Minibinder variants against an anti-sigma factor antagonist

The target is an anti-sigma factor antagonist from the PVC group.

Target sequence: MRECVITREQKDHLDILHLDGSLDAYSFPKLESALNELRETKRHHVILDCASLDYISSAALGALIGFARRSREQKGDLKLARLSPKIFNIVELLGFHKILDIFSDIDQAIRKFA

Starting binder sequence: SSDEERYARFFLREFKEAQLELVDERIEGFSPGKREAIRARLSGKIDEMARFLEKNPVLDLDDFHRFRDEQRAVYEEYR

Here is the predicted structure of the unmutated complex.
């Protein structure tokens, strides 16, 4: 439950981070480190592929929102793709769908960076 | 841990801000006096829900449906 495996796929000017497992306060720092490394190397266009994301805690979701806001301030963009219906419903009820840039599939998210 | 506490505070802050933004959009059609009254009532409900979420970190759709029903009742009062 507390593990999240992150694998990176680089495509031209964007990066896809494939999330496998659970995001909580213990696993989010690993994702944050990966995202910061991309920022430090001038990789500003990131897609989180959430197809294998089974769970996200409230704490991790809050941290993700904070990161998304900071990324936009620094001319970066963070997009989420393929959230499960359960997780998407929760995000929508929290009102976070207006803050997070969410897509039903990866190709759709890629086109928004083009 | 201290990271866990910090992240939880981020969540509660972002939740309150997001909910108030939704309220502000929803009340644009009401008179200024009604907008102020509605916002005050729903801000209290949002604070109550935030305190609930702090003590109940597992996110459950039933709790949000109840929260939405409470908000709907306030809007109906001022229609």
């Amino acid at each position: 439950m507390r593990e999240c495996v992150i694998t990176r796929e680089q495509k031209d000017h964007l990066d896809i981070l494939h999330l496998d497992g659970s995001l909580d306060a213990y696993s989010f720092p690993k994702l944050e480190s990966a995202l910061n490394e991309l920022r430090e190397t001038k990789r500003h266009h990131v897609i989180l592929d959430c197809a294998s994301l089974d769970y996200i805690s409230s704490a991790a979701l809050g941290a993700l929102i904070g990161f998304a806001r900071r990324s936009r301030e620094q001319k970066g963009d963070l997009k989420l793709a393929r959230l499960s219906p359960k997780i998407f419903n929760i995000v929508e009820l929290l009102g976070f769908h207006k803050i997070l840039d969410i897509f039903s599939d990866i190709d759709q998210a890629i086109r928004k960076f083009a | 841990s201290s990271d866990e506490e910090r992240y939880a505070r981020f969540f509660l802050r972002e939740f309150k801000e997001a909910q108030l933004e939704l309220v502000d959009e929803r009340i644009e059609g009401f008179s200024p006096g009604k907008r102020e009254a509605i916002r005050a009532r729903l801000s209290g409900k949002i604070d109550e829900m935030a305190r609930f979420l702090e003590k109940n970190p597992v996110l459950d759709l039933d709790d949000f449906h109840r929260f939405r029903d409470e908000q709907r009742a306030v809007y109906e009062e001022y229609r």

All structures and outcomes here are predictions from a structural model, plausible but untested by experiment.

Q: What does F15W, in the binder's first helix, do to the starting design?

A: Predicted affinity falls sharply. F15 rests against target L94. Tryptophan keeps that contact, hydrogen-bonds to the L94 backbone and reaches target F96, but binder A18 leaves target G95 and binder Q19 loses its hydrogen bond to the target's L93 backbone. The larger ring may displace its neighbors. The starting design remains the incumbent, the best so far.

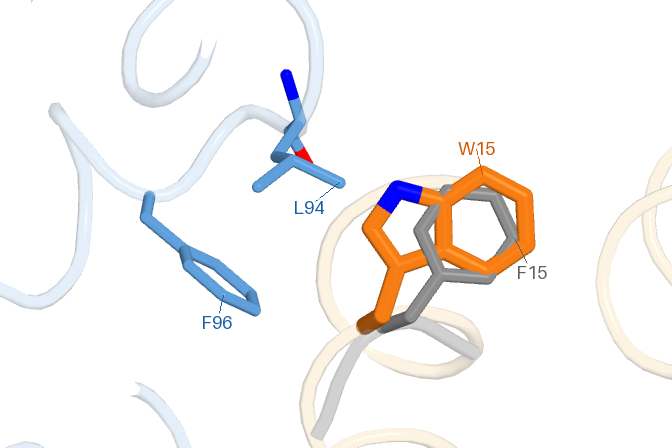
F15W beside target L94 and F96, with the old side chain gray, the new one orange and target residues blue. Throughout, dashed lines are the polar contacts of just the one model drawn; the discussion ignores those that don't recur across predictions.

Q: How does F64W, in the binder's third helix, fare?

A: It is computed to be unfavorable and is dropped. Either ring lies against target L93 and L94, so the added bulk finds no new partner. Binder R6 gains a salt bridge to target E32 and binder F15 reaches target F96, but binder L61 loses target N89. Space here may be limited.

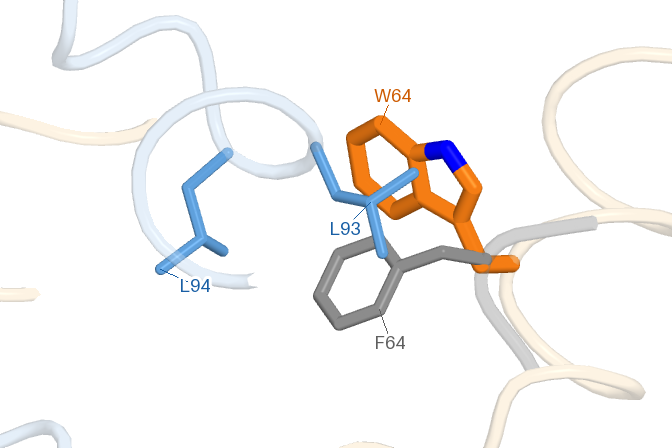
F64W with target L93 and L94.

Q: What follows from Y7M in the first helix?

A: Predicted affinity is about the same, so Y7 stays. Tyrosine touches target A25, F28, P29, A59 and A63 and hydrogen-bonds to E32. Methionine retains only the alanines, which suggests that covering these small nonpolar residues is the main job of this position.

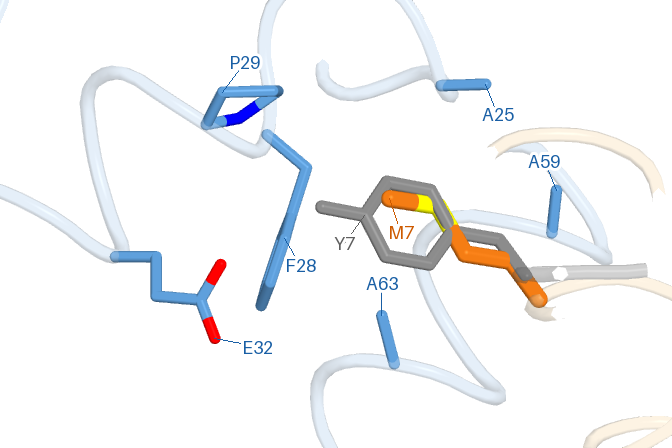
Y7M among target A25, F28, P29, E32, A59 and A63.

Q: What about D3S, near the start of that helix?

A: Predicted affinity rises, and this variant becomes the incumbent. Aspartate has no lasting partner, whereas serine hydrogen-bonds to target E32, taking over from binder Y7. Removing a negative charge near that glutamate plausibly helps too. Nearby packing adjusts: binder E4 gains target F28 and A59, target G62 trades binder F11 for Y7, and binder E14 loses its packing against target R69.

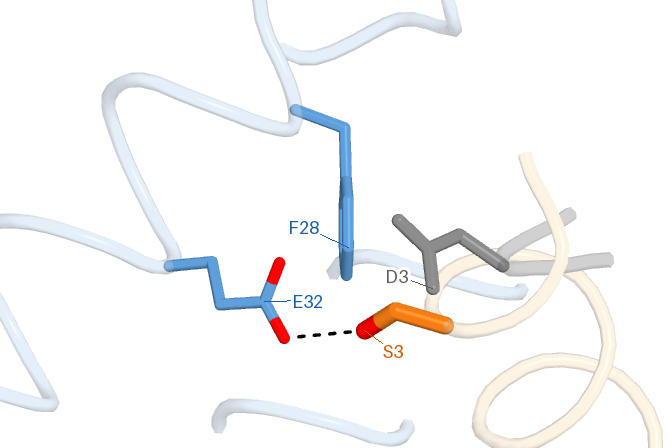
D3S with target F28 and E32.

Q: With S3 in place, what is the effect of F10N in the first helix?

A: The calculation finds little difference, and the incumbent stands. F10 covers G62, I65 and G66 on a target helix, where the glycines leave the main chain accessible. Asparagine instead hydrogen-bonds to the G62 backbone, perhaps offsetting the lost packing. Binder E4 also leaves target A59.

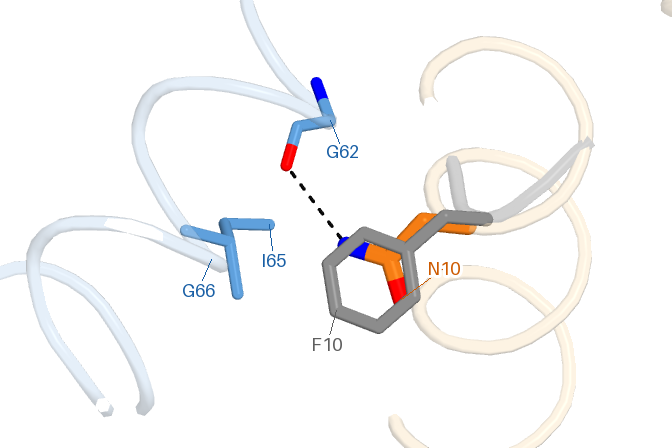
F10N facing target G62, I65 and G66.

Q: And F10Y at the same position?

A: Predicted affinity holds level, so F10 is retained. Tyrosine covers target G62, I65 and G66 just as phenylalanine does, and its hydroxyl finds no hydrogen-bond partner on the target.

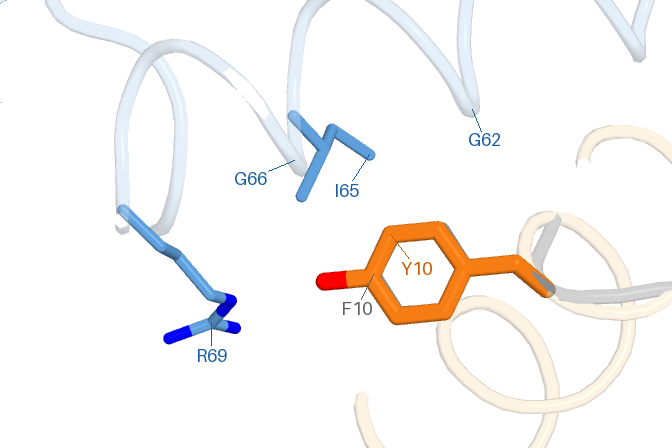
F10Y with target G62, I65, G66 and R69.

Q: How does R68L, in the third helix, compare?

A: It is computed to be neutral and is not kept. Arginine leans on target L93 and hydrogen-bonds to its backbone. Leucine preserves just the nonpolar contact, so the bond appears to add little.

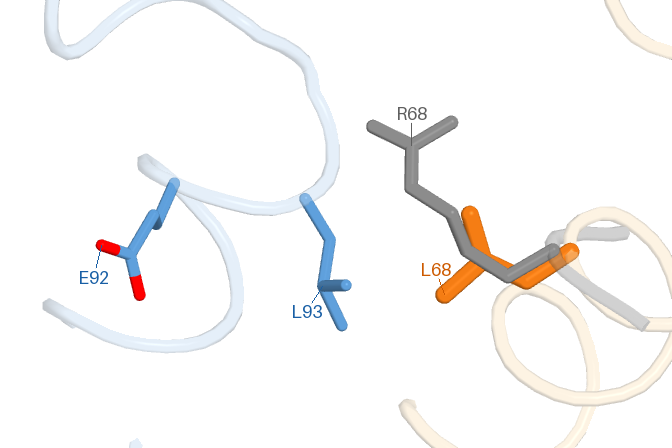
R68L near target E92 and L93.

Q: What happens with F15N in the first helix?

A: The calculation strongly disfavors it. In the incumbent, F15 sits against target L94 and F96. The variant cannot be placed reliably on the target, so its contacts are unknown. A small polar amide is probably a poor cover for this hydrophobic patch, and with tryptophan also disfavored, both size and chemistry seem to matter.

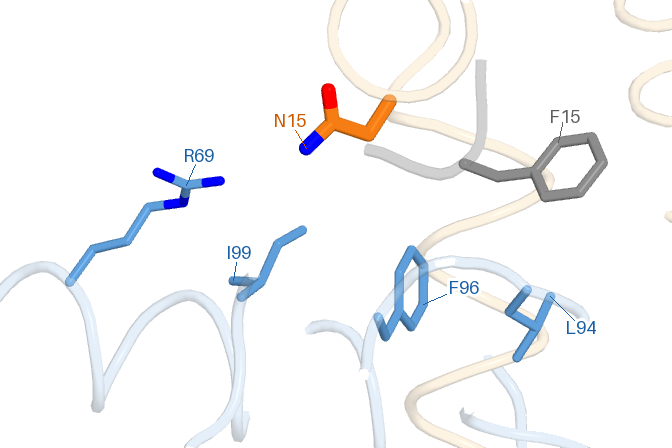
F15N, laid onto the earlier design's pose, with target R69, L94, F96 and I99.

Q: What does E25S, late in the first helix, do?

A: Predicted affinity scarcely moves, and E25 stays. Its salt bridge to target K98 disappears, serine makes no stable contact in return, and binder R68 loses its hydrogen bond to the target's L93 backbone. Water competes for charged groups, which may explain why this ion pair is dispensable.

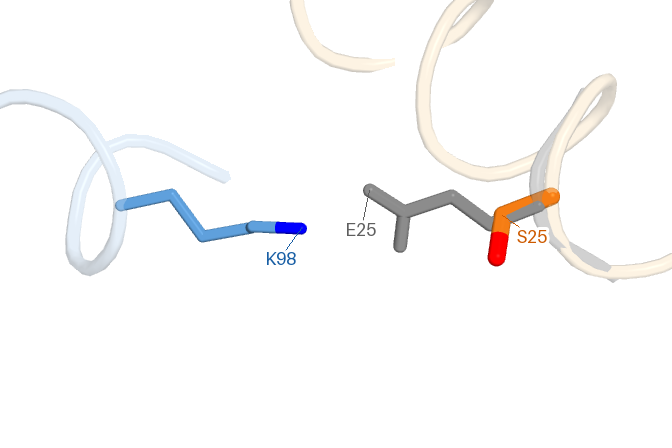
E25S with target K98.

Q: How is A8L, also in the first helix, received?

A: It is neither favored nor disfavored by the calculation, so A8 remains. Alanine fits against target A59, while leucine only grazes target S58 and A59, and binder Y7 loses target G62. The extra hydrophobic surface apparently goes unused.

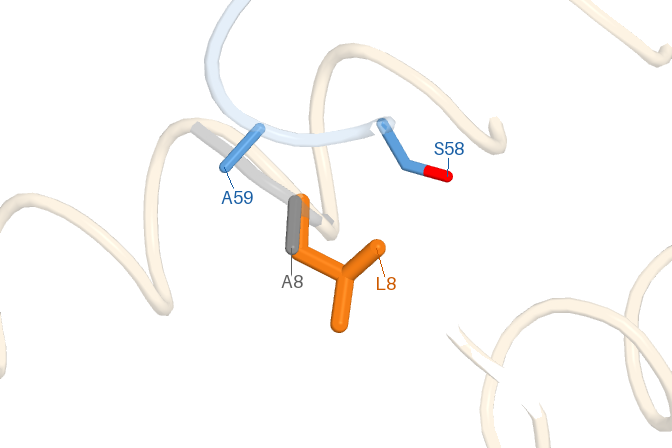
A8L beside target S58 and A59.

Q: What comes of E4A, early in the first helix?

A: Predicted affinity is essentially unchanged, and the mutation is set aside. Glutamate lies along target A25, F28 and A59, whereas alanine reaches only F28. Neither the charge nor the full length seems necessary.

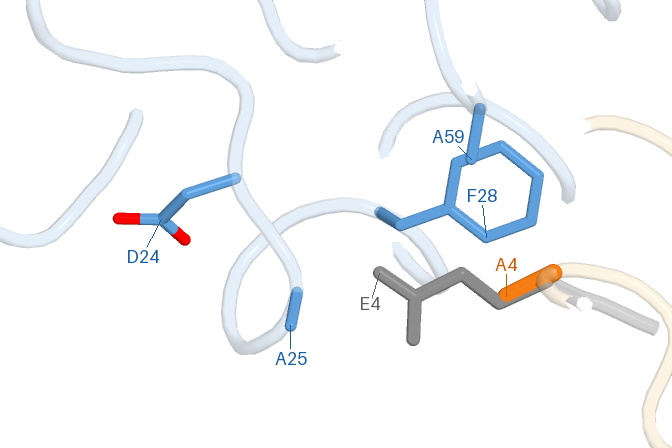
E4A with target D24, A25, F28 and A59.

Q: What is the result of F64L in the third helix?

A: It is favored by the calculation and joins D3S in the incumbent. Leucine keeps the ring's contacts with target L93 and L94 and adds I90. Binder H65 also reaches target L93, although binder E4 loses target A59. Given the result with tryptophan, a smaller, branched side chain seems to nest better against this aliphatic helix face.

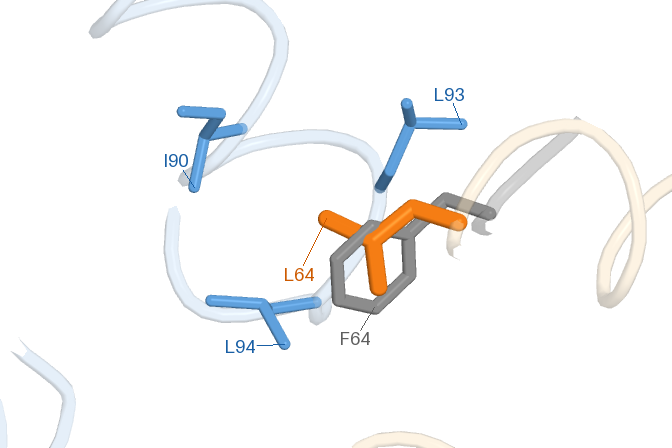
F64L against target I90, L93 and L94.

Q: On this new incumbent, how does Y7K in the first helix fare?

A: Predicted affinity falls steeply. Lysine forms a salt bridge with target E32 but gives up tyrosine's packing against target F28, A59 and A63. The binder shifts, its F11 moves onto that patch, and its S3 and E4 lose their earlier contacts. Since methionine is tolerated, the likely problem is exchanging nonpolar cover for a charge. Y7 stays.

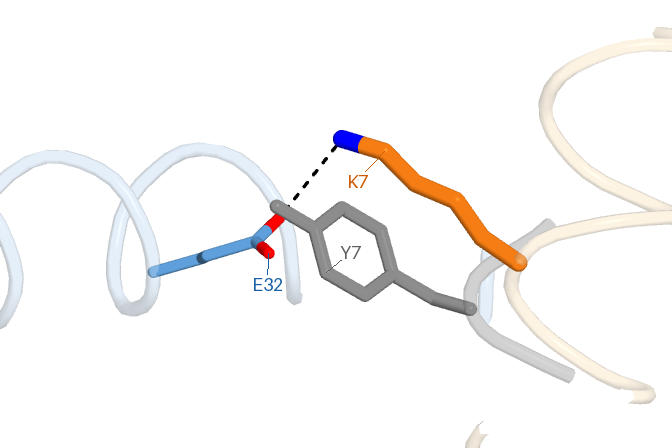
Y7K with target E32, the old binder laid onto the new pose.

Q: What does L59Y, in the loop before the third helix, do?

A: It is computed to be strongly unfavorable and is dropped. L59 sits against target S58 and I90, and its backbone hydrogen-bonds to target Y55. Tyrosine touches target Y55 and I90 and bonds to the I56 backbone, but the binder moves, losing its S3 bond to target E32 and its E4 packing. The ring may not fit the original arrangement.

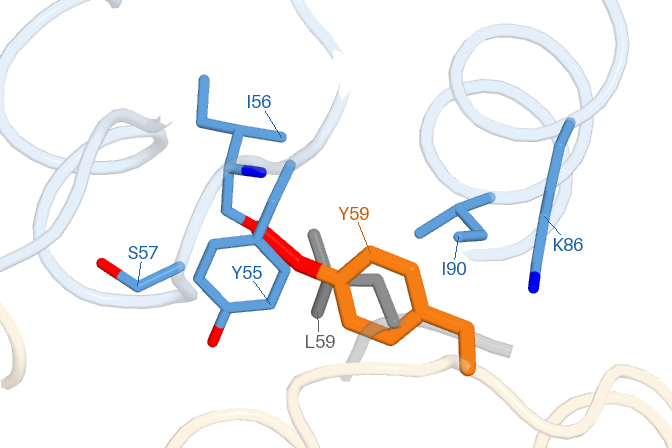
L59Y with target Y55, I56, S57, K86 and I90, the old binder laid onto the new pose.

Q: How does E14W, midway along the first helix, compare?

A: Predicted affinity stays about level, so E14 remains. Glutamate touches target I65 and F96 and forms a salt bridge with R69. Tryptophan gives up the bridge and spreads over target G62, I65, G66, R69 and F96, while binder F10 loses target G62, I65 and G66. Much of the new contact thus replaces cover that a neighbor already supplies.

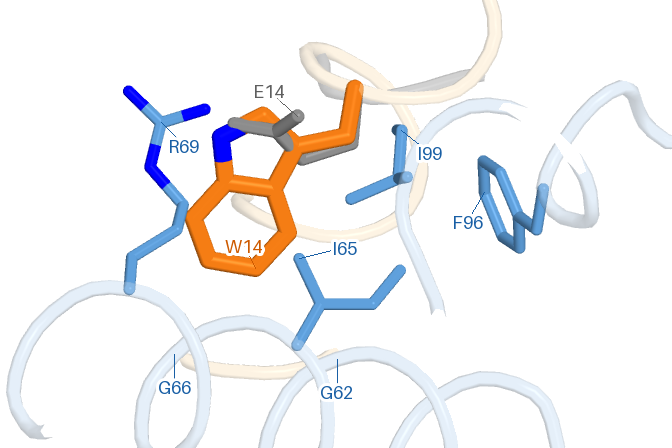
E14W among target G62, I65, G66, R69 and F96.

Q: Back in the loop, what about L59V?

A: A large fall in predicted affinity rules it out. Valine keeps target I90 but loses S58 and the backbone hydrogen bond to Y55. The binder repositions, with its F11 moving onto target F28, E32 and A59 and its S3 releasing E32. Since smaller and larger replacements both disturb the pose, leucine's particular shape probably helps seat the loop.

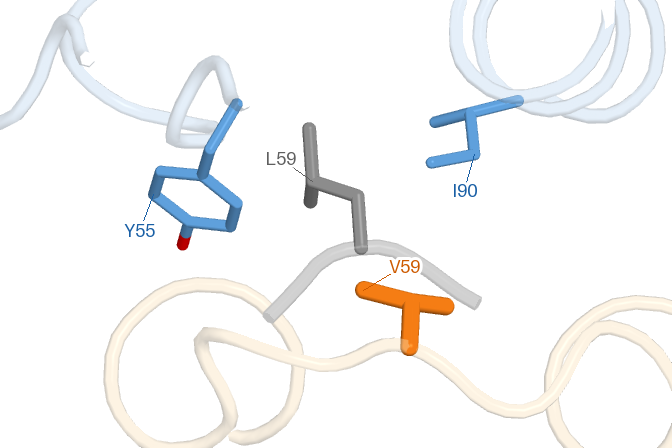
L59V with target Y55 and I90, the old binder laid onto the new pose.

Q: What is the effect of E4D in the first helix?

A: It is heavily disfavored by the calculation, and E4 stays. Glutamate rests on target A25 and F28, while aspartate merely brushes Y26. The pose changes, binder S3 loses target E32, and binder Y7 bonds to E32 while leaving target A59 and A63. Alanine is tolerated, so shortening alone does not explain this. Aspartate's charge close to the backbone, or its weaker helix preference, may be responsible.

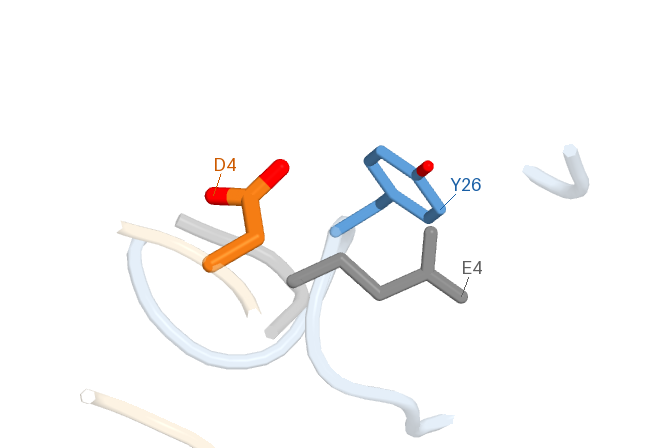
E4D with target Y26, the old binder laid onto the new pose.

Q: What does L61W, in the binder's third helix, bring?

A: It makes no appreciable difference to predicted affinity and is not adopted. Leucine meets target N89 and I90. Tryptophan meets only N89, and binder H65 loses target L93. The contacts do not explain why these losses cost so little.

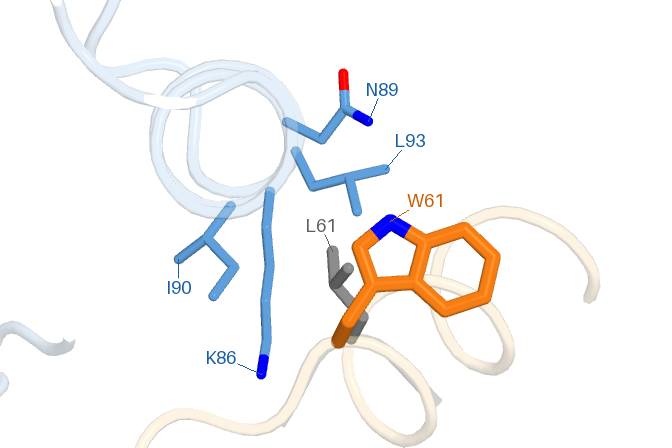
L61W near target K86, N89, I90 and L93.

The best design overall carries D3S and F64L. Its predicted affinity is far above that of the start, and its interface is modelled with confidence.

Final binder sequence: SSSEERYARFFLREFKEAQLELVDERIEGFSPGKREAIRARLSGKIDEMARFLEKNPVLDLDDLHRFRDEQRAVYEEYR

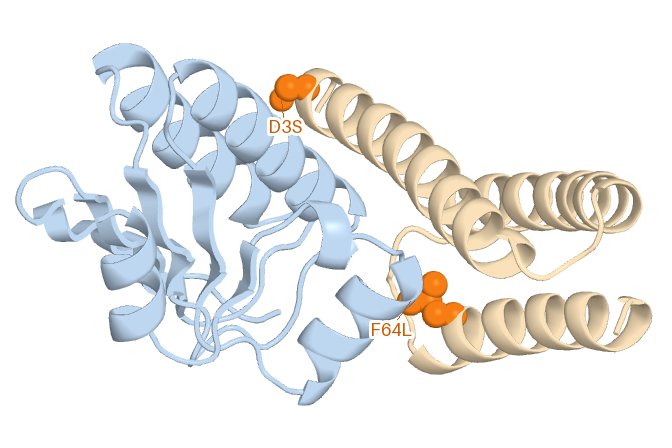
The final complex, with the target pale blue, the binder pale orange and the side chains changed by D3S and F64L as orange spheres.

The predictions favor a binder that covers the target's hydrophobic I90, L93, L94 and F96 with closely fitted side chains: phenylalanine at binder position 15 and leucines at 59 and 64. Binder F11, A18 and Q19 also contact this region, though no variant tests them. Near target F28 and E32, the preference is for serine at binder position 3, tyrosine or methionine at 7, and glutamate or alanine at 4. Binder positions 8, 10, 14, 25, 61 and 68 accept the replacements tried without clear gain.

The calculation argues against tryptophan at binder position 15 or 64, asparagine at 15, lysine at 7, aspartate at 4, and valine or tyrosine at 59. An added hydrogen bond or salt bridge is not expected to help when it comes with a poorer fit across the rest of the interface.